# Design review: a nanobody against a VPS28 C-terminal domain-containing protein

A threonine on one of the target's helices stood out in this site, offering both a hydroxyl for hydrogen bonding and a methyl group for packing beside a hydrophobic patch. The target was a VPS28 C-terminal domain-containing protein from Enterobacterales.

Target sequence: MTGWHLKLWRKSMLWKRERAATELGVSLRTYKSYENAKEVKRAVGLATVTLSLISMMPTLKTEQVSRERLVQLLGEMTESVNTEG

Starting nanobody: EVQLVESGGGLVQPGGSLTLSCAASGFSISFYTMAWYRQAPGKKRELVAGILSSGRTKYMDSVKGRFTISRDNAKNSVYLQMNSLRAEDTAVYYCATIPLVRPGSGPYGPTELWGQGTLVTVSS

Structure prediction before any mutation:
Amino acid sequence: MTGWHLKLWRKSMLWKRERAATELGVSLRTYKSYENAKEVKRAVGLATVTLSLISMMPTLKTEQVSRERLVQLLGEMTESVNTEG
Amino acid sequence: EVQLVESGGGLVQPGGSLTLSCAASGFSISFYTMAWYRQAPGKKRELVAGILSSGRTKYMDSVKGRFTISRDNAKNSVYLQMNSLRAEDTAVYYCATIPLVRPGSGPYGPTELWGQGTLVTVSS
């Protein structure tokens, strides 16, 4: 996961960098360094998947989602962090 | 093919109202953050309003109280109700999505998906 992917993820949450830093438990300076890095550490990538899942939960509770669609969504969300065997 | 198509733009007098629509095809918007952006001639594209899959919204300060973003996941569509329009609201309005599902190889990848835009002109 690159810093550019992290920036896109933050935009998808409609957050400013300050809010993203708070949600990740880091300082604003540290968060800004993540967005400028070629690679962010694995823990940050895992956190973005978890935060995205939390934001989706209201929709998952109200939408009729087939098992196949749910597996596809979870597979897509975890693929970017689950590339190492 | 995946796409976003905006409609509802046009010429309107100051103080008037318009409703913009954005229809998504080739994918479901249910889990995506949807947004409206605008770009006036010679200016940078700016976020106008966004709506999370949960329905939580955010607005730029200059449109708060005048514009309302909404989504209808069953119709796979997003709307922007624009009231009390001003000359400064004149711009091309774009519908966009930023996936909350972070894909490594999904059809959207790490990039935003954009419509082609609809022109709103506020002029007497």
């Amino acid at each position: 996961m690159t810093g550019w992917h992290l920036k896109l993820w933050r935009k998808s949450m409609l957050w400013k960098r300050e809010r993203a830093a708070t949600e990740l438990g880091v300082s604003l300076r540290t968060y800004k360094s993540y967005e400028n890095a070629k690679e962010v550490k694995r823990a940050v990538g895992l956190a973005t998947v978890t935060l995205s899942l939390i934001s989706m939960m209201p929709t998952l509770k109200t939408e009729q989602v087939s098992r196949e669609r749910l597996v596809q969504l979870l597979g897509e969300m975890t693929e970017s962090v689950n590339t190492e065997g | 093919e995946v796409q976003l198509v905006e409609s509802g733009g046009g010429l309107v007098q100051p103080g008037g109202s318009l409703t913009l629509s954005c229809a998504a095809s080739g994918f479901s918007i249910s889990f995506y953050t949807m947004a409206w952006y605008r770009q006036a001639p010679g200016k940078k594209r700016e976020l106008v309003a966004g709506i999370l899959s949960s329905g939580r919204t955010k607005y730029m300060d200059s449109v708060k109280g005048r514009f309302t973003i909404s989504r209808d996941n069953a119709k796979n569509s997003v709307y922007l109700q624009m009231n009390s329009l001003r000359a400064e609201d004149t711009a091309v309005y774009y519908c966009a999505t930023i996936p909350l599902v972070r894909p490594g190889s999904g059809p959207y990848g790490p990039t935003e998906l954009w419509g082609q835009g609809t022109l709103v002109t506020v002029s007497s």

Nothing was measured in a laboratory: the structures were predicted, and each effect was judged by a computed interface score. Numbering runs sequentially along each chain, without an antibody scheme.

At the start, that threonine, Thr59, hydrogen-bonded to the binder's Ser53 in CDR2. In CDR1, binder Phe31 lay against target Thr59, Leu60, Val65, Arg69 and Leu73, while binder Thr33 bonded to the backbone of target Ser12. CDR3 reached from the target's first helix to its Met56, Glu76 and Met77. Each variant was made from the best nanobody so far, called the parent sequence.

## 1. Positions 58 and 101

Lysine 58 to asparagine, with valine 101 to phenylalanine, was predicted to be harmful. In CDR2, Asn58 stayed against target Leu14, added a hydrogen bond to its backbone and removed a positive charge near target Arg19. In CDR3, Phe101 kept valine's contacts with target Glu76 and Met77 and also reached Leu73. These apparent gains did not explain the result, and the starting design remained the parent sequence.

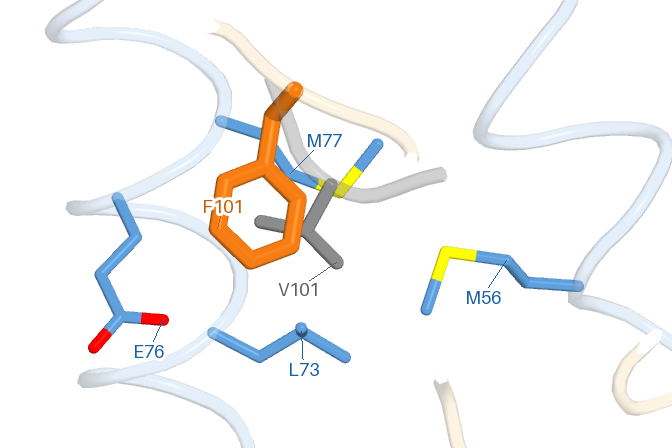
Valine 101 to phenylalanine, with the old side chain in gray, the new one in orange, and target Met56, Leu73, Glu76 and Met77 in blue. These views use one predicted model apiece and draw its polar contacts as dashes; some don't hold up in repeat predictions, and the text doesn't count them.

## 2. Positions 99 and 100

Proline 99 to alanine and leucine 100 to glutamine gave a variant inferior by the score. Pro99 had only grazed target Ser12, but Leu100 had rested on target Met56, a hydrophobic contact that the polar glutamine did not maintain. Binder Val101 also left target Glu76. Lost packing or a looser CDR3 could have been responsible, and neither substitution was kept.

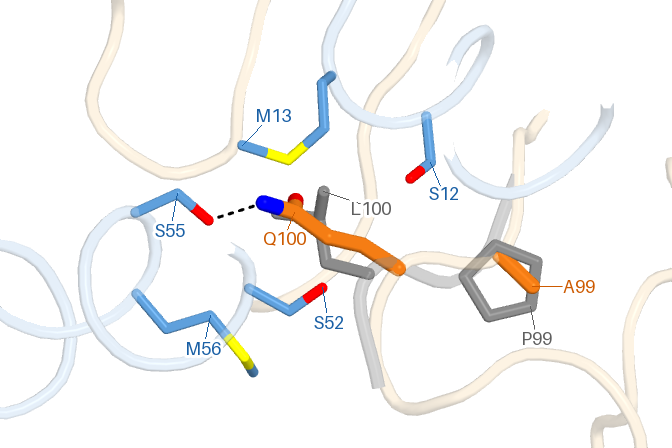
Leucine 100 to glutamine and proline 99 to alanine, with target Ser12, Met13, Ser52, Ser55 and Met56.

## 3. Position 107

Proline 107 to lysine was predicted to be helpful and entered the parent sequence. The proline had made no lasting contact, and the lysine merely brushed target Glu76. Elsewhere, binder Tyr108 gained a hydrogen bond to target Thr48 and packing on Val49, and binder Ser53 bonded to the backbone of target Ser55, although binder Thr33 lost its packing on target Ser12. Removing the rigid proline may have let CDR3 settle differently.

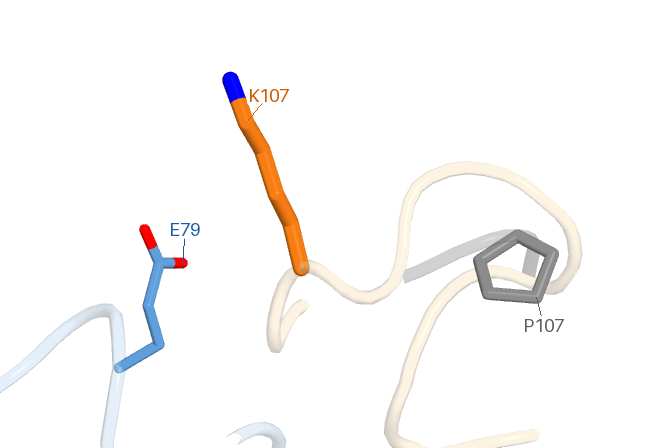
Proline 107 to lysine beside target Glu79, with the old binder laid onto the new pose.

## 4. Positions 33 and 111

Threonine 33 to alanine plus threonine 111 to glutamate was far inferior by the score and was dropped. No reliable binding arrangement emerged. Thr33 had bonded to the backbone of target Ser12 and leaned on Leu14, whereas Thr111 in CDR3 had scarcely met target Leu8. Losing the hydroxyl at 33 was a plausible cause, but so was placing a charge near that leucine.

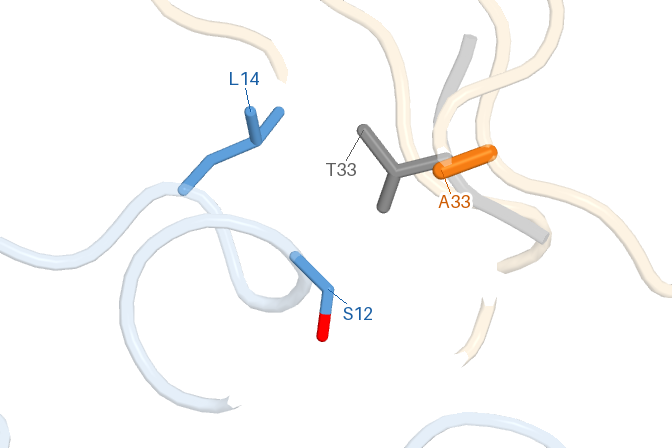
Threonine 33 to alanine, with target Ser12 and Leu14.

## 5. Position 110

Changing proline 110 to serine was predicted to be harmful, so the proline stayed. Its ring had sat against target Leu8 and Trp9, while serine found no stable contact. The binder shifted: its Arg56 gained a bond to the backbone of target Met13, but its Ile98 and Val101 left target Leu8 and Glu76, respectively. This suggested that proline's nonpolar surface, its rigidity, or both helped seat CDR3 on the first helix.

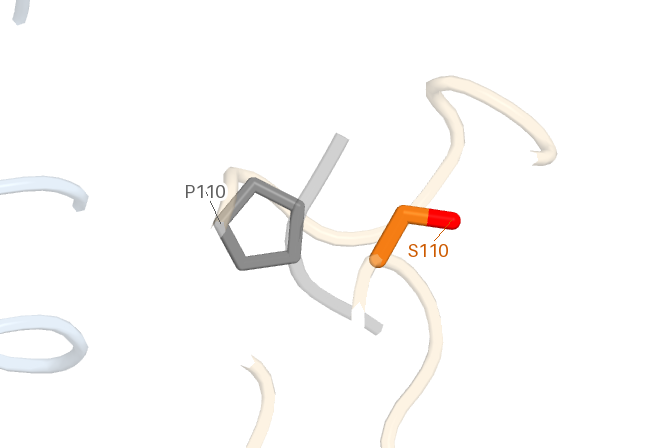
Proline 110 to serine, with the old binder laid onto the new pose.

## 6. Position 100

Leucine 100 to phenylalanine was inferior by the score and was not retained. The ring kept leucine's contact with target Met77 and added Met56. However, binder Ile98 lost target Leu8, and the hydrogen bonds from binder Ser53 to target Ser55 and from binder Tyr108 to target Thr48 disappeared. The extra bulk in CDR3 seemed to buy local packing at a cost to the wider interface.

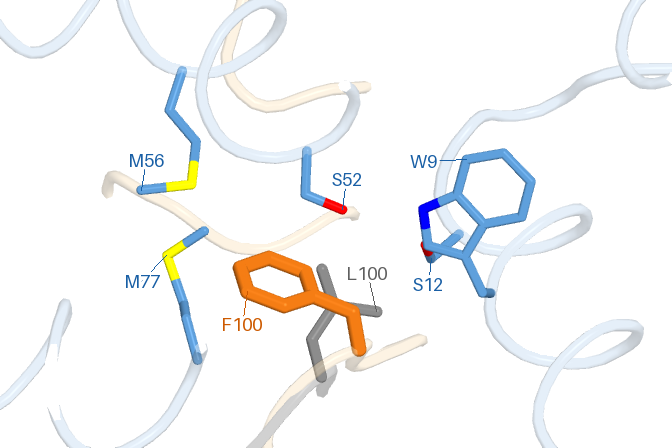
Leucine 100 to phenylalanine among target Trp9, Ser12, Ser52, Met56 and Met77.

## 7. Positions 30 and 109

Serine 30 to lysine, together with glycine 109 to alanine, was superior by the score, and both were carried forward. In CDR1, a hydrogen bond from Ser30 to target Glu63 gave way to light lysine contacts with target Thr59, Glu63, Gln64 and Val65. In CDR3, Ala109 just reached target His5, where glycine had made no steady contact. Attraction to the glutamate or a stiffer loop might have helped, but neither substitution was tested alone.

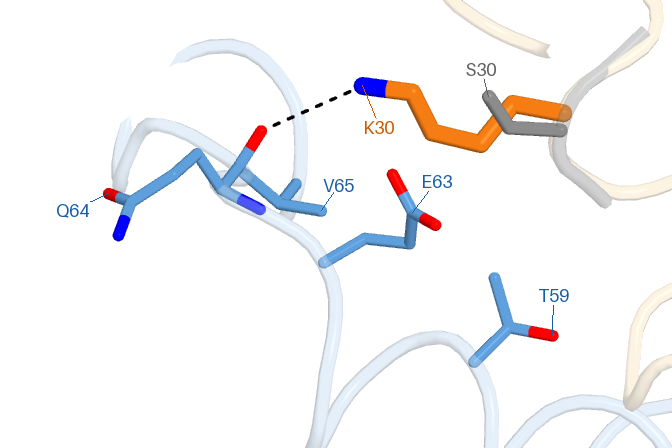
Serine 30 to lysine, with target Thr59, Glu63, Gln64 and Val65.

## 8. Positions 30 and 50

Lysine 30 to isoleucine with glycine 50 to tryptophan was predicted to be very harmful and was discarded. The binder could no longer be placed with confidence. Gly50 in CDR2 had been in faint contact with target Leu14, and there may have been no room for an indole. Isoleucine also removed the positive charge near target Glu63, so the cause remained ambiguous.

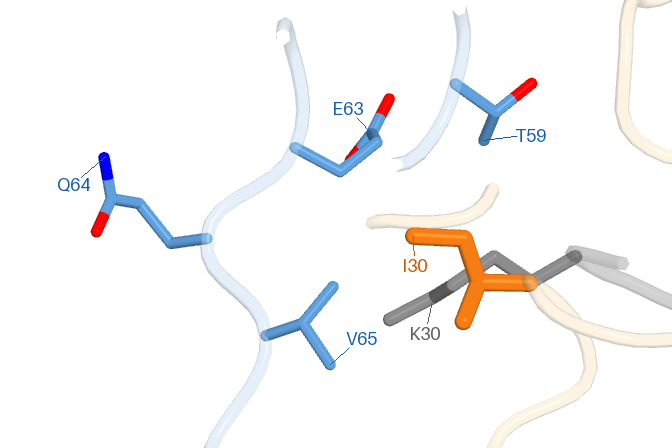
Lysine 30 to isoleucine, with target Thr59, Glu63, Gln64 and Val65.

## 9. Positions 51 and 110

Isoleucine 51 to leucine and proline 110 to leucine made a variant far inferior by the score, leaving the parent sequence unchanged. No dependable complex was modelled. Ile51 in CDR2 had hardly touched target Leu14, while Pro110 had nestled against target His5 and Leu8. The earlier serine result made the proline's loss the likelier cause, although position 51 could have contributed.

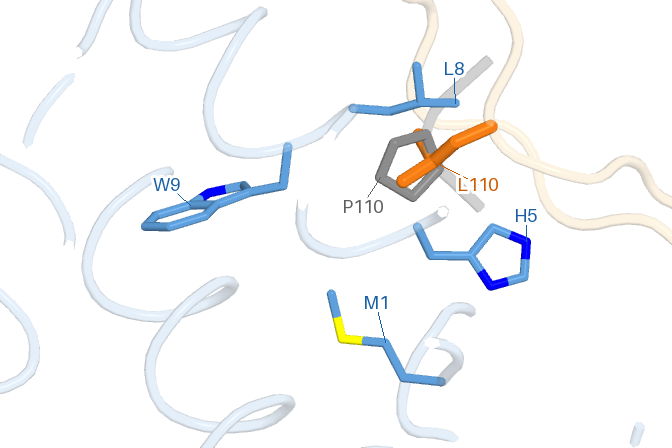
Proline 110 to leucine, with target Met1, His5, Leu8 and Trp9.

## 10. Position 50

On its own, glycine 50 to tyrosine was predicted to be strongly harmful and was rejected. Again the binder had no trustworthy placement. Since glycine had only skimmed target Leu14, its value probably lay in the space it left, either for that leucine or for the binder's own neighbouring side chains.

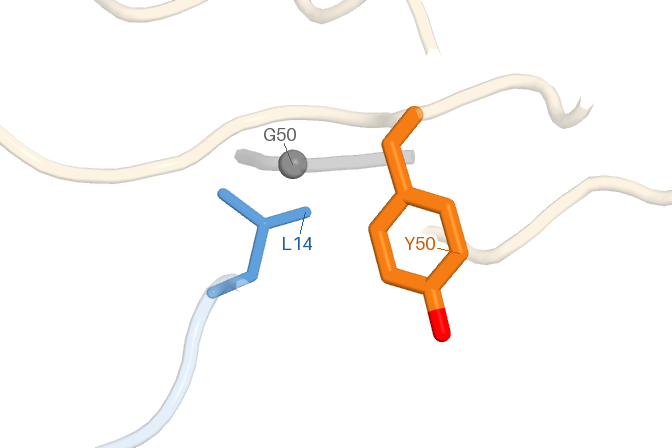
Glycine 50 to tyrosine beside target Leu14.

## 11. Positions 101 and 103

Valine 101 to phenylalanine, now with proline 103 to arginine, was superior by the score and gave the new parent sequence. Val101 had lain on target Glu76 and Met77, yet neither new CDR3 residue touched the target consistently. Instead, binder Tyr108 gained packing against target Glu79, hinting at a reshaped loop. Phe101 had also appeared in an inferior variant, so it could not be called beneficial in itself.

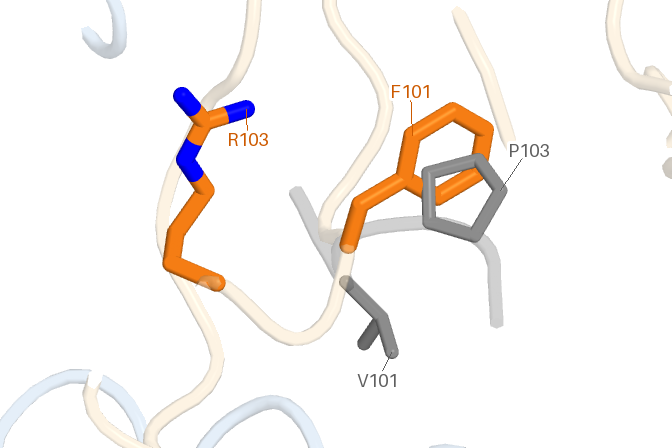
Valine 101 to phenylalanine and proline 103 to arginine, with the old binder laid onto the new pose.

## 12. Positions 33 and 108

Threonine 33 to serine plus tyrosine 108 to phenylalanine was predicted to be very harmful, and neither was adopted. Ser33 kept the bond to target Ser12 but, lacking the methyl group, lost target Leu14. Phe108, lacking the hydroxyl, kept target Glu76 but lost Glu79 and Ser80. Binder Lys107 also lost the bond it had by then formed to the backbone of target Asn82, and binder Pro110 left target His5. Either small deletion could have mattered.

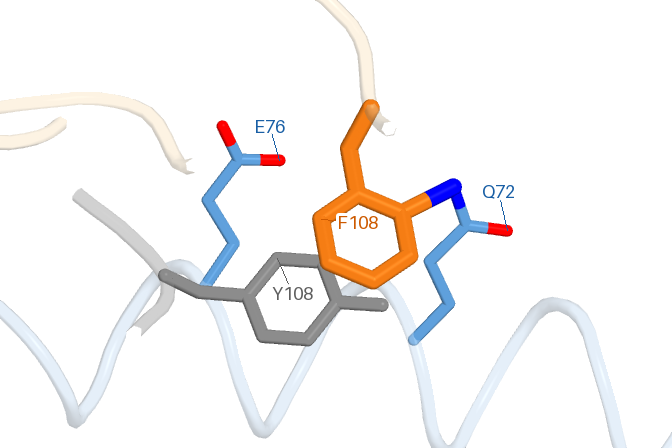
Tyrosine 108 to phenylalanine near target Gln72 and Glu76, with the old binder laid onto the new pose.

## 13. Positions 50 and 107

With glycine 50 to isoleucine and lysine 107 to leucine, the design was far inferior by the score and was set aside. Its position on the target was uncertain. A leucine side chain could not reproduce lysine's hydrogen bond to target Asn82, and isoleucine added bulk near target Leu14. Crowding at position 50 would fit the tryptophan and tyrosine results, though it was not isolated here.

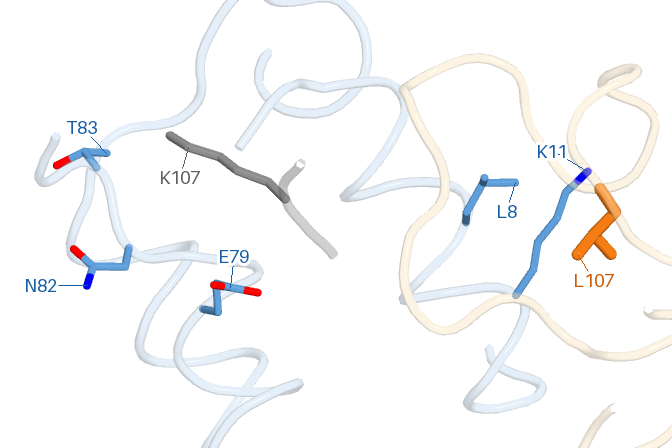
Lysine 107 to leucine near target Glu79, Asn82 and Thr83, with the variant laid onto the earlier design's pose.

## 14. Position 53

Serine 53 to threonine was predicted to be harmful, and serine was retained. Thr53 preserved the backbone and side-chain hydrogen bonds to target Thr59, but binder Phe31 no longer rested on that residue. The added methyl group may have disturbed the close fit where CDR1 and CDR2 shared the target's threonine.

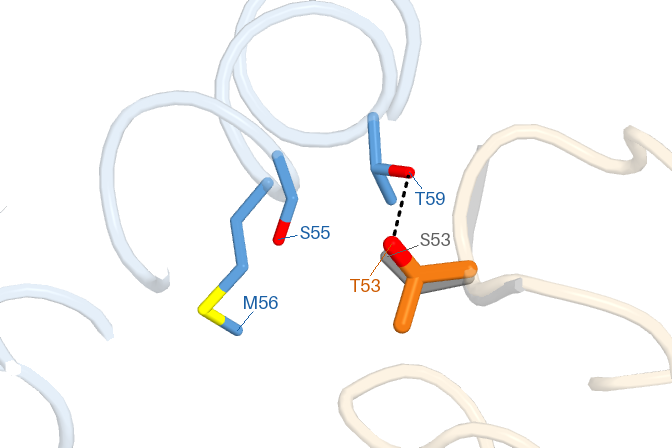
Serine 53 to threonine, with target Ser55, Met56 and Thr59.

## 15. Positions 108 and 110

Tyrosine 108 to threonine combined with proline 110 to glutamine was far inferior by the score and went no further. Thr108 gave up target Glu76, Glu79 and Ser80, and Gln110 only brushed the helix where proline had packed. The binder moved, gaining backbone hydrogen bonds to target Ser12 and Ser52 but losing packing on target Leu8, Glu63 and Met77. The new bonds apparently could not make up for the lost rings.

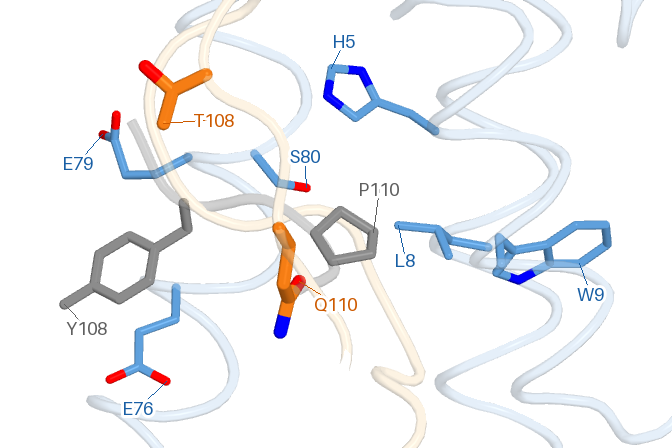
Proline 110 to glutamine and tyrosine 108 to threonine, with target His5, Leu8, Trp9, Glu76, Glu79 and Ser80.

## 16. Positions 53 and 107

Serine 53 to threonine, this time with lysine 107 to glycine, was predicted to be severely harmful and was not kept. Thr53 bonded to and packed against target Thr59, which again lost contact with binder Phe31. Gly107 forfeited the bond to target Asn82 and only grazed Glu79. The setback exceeded that of Thr53 alone, suggesting that position 107 needed lysine's reach or a less flexible backbone than glycine's.

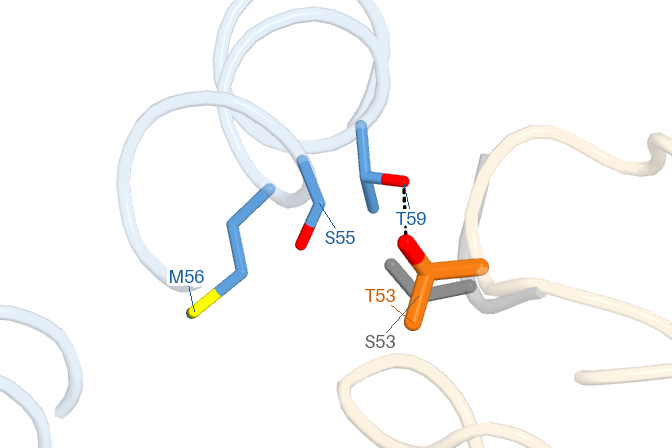
Serine 53 to threonine in this variant, with target Ser55, Met56 and Thr59.

## 17. Positions 52 and 108

Leucine 52 to histidine and tyrosine 108 to leucine were together far inferior by the score, so the parent sequence stood. In CDR2, His52 traded target Leu14 for Met13 and a hydrogen bond to Ser55, while Leu108 held none of tyrosine's contacts. As the binder shifted, its Phe101 reached target Glu76 and Met77, but its Phe31 left target Arg69, its Ser54 left target Pro58, and its Ser53 lost a bond to target Thr59. Either substitution might have started the movement.

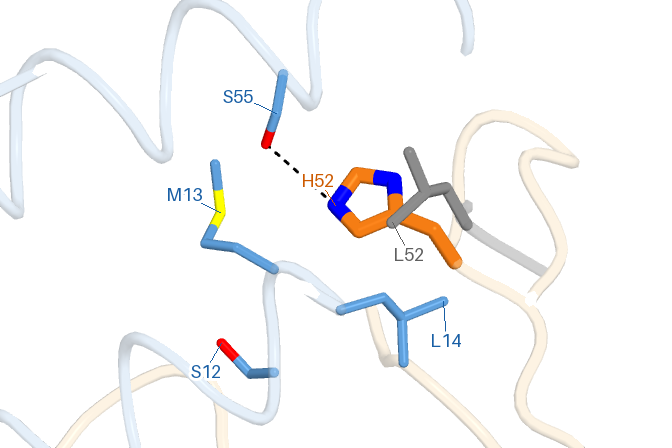
Leucine 52 to histidine, with target Ser12, Met13, Leu14 and Ser55.

## The resulting design

Variant 11 was the best overall, far superior to the start by the score and with a confidently predicted interface. It carried serine 30 to lysine, valine 101 to phenylalanine, proline 103 to arginine, proline 107 to lysine and glycine 109 to alanine.

Final sequence: EVQLVESGGGLVQPGGSLTLSCAASGFSIKFYTMAWYRQAPGKKRELVAGILSSGRTKYMDSVKGRFTISRDNAKNSVYLQMNSLRAEDTAVYYCATIPLFRRGSGKYAPTELWGQGTLVTVSS

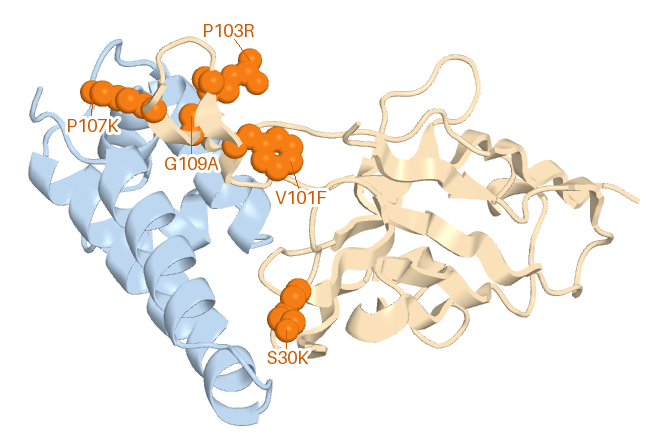
The whole final complex, with the target in pale blue, the binder in pale orange and the side chains that differ from the start as orange spheres.

## What the predictions favored

Around target Thr59, the predictions favored a small hydrogen-bonding serine at binder position 53, beside the aromatic Phe31, which was never varied. Binder Lys30 lay against target Glu63. Around target Ser12 and Leu14, the preferred binder had Thr33 with both hydroxyl and methyl, a hydrophobic Leu52, and no side chain at position 50.

In CDR3, they favored Pro110 on target His5 and Leu8, a medium-sized aliphatic Leu100 on target Met77, and Tyr108 across target Glu76, Glu79 and Ser80. Long basic side chains suited this acidic end of the target, where binder Arg102 formed a salt bridge with target Glu79 and binder Lys107 reached the backbone of target Asn82.

The predictions argued against bulk at binder position 50, branching at 53, an aromatic ring at 100 and replacement of Pro110. From paired substitutions only, they also discouraged replacing Thr33, Lys107 or Tyr108. New local contacts were a poor guide, since several variants gained them while losing established ones elsewhere.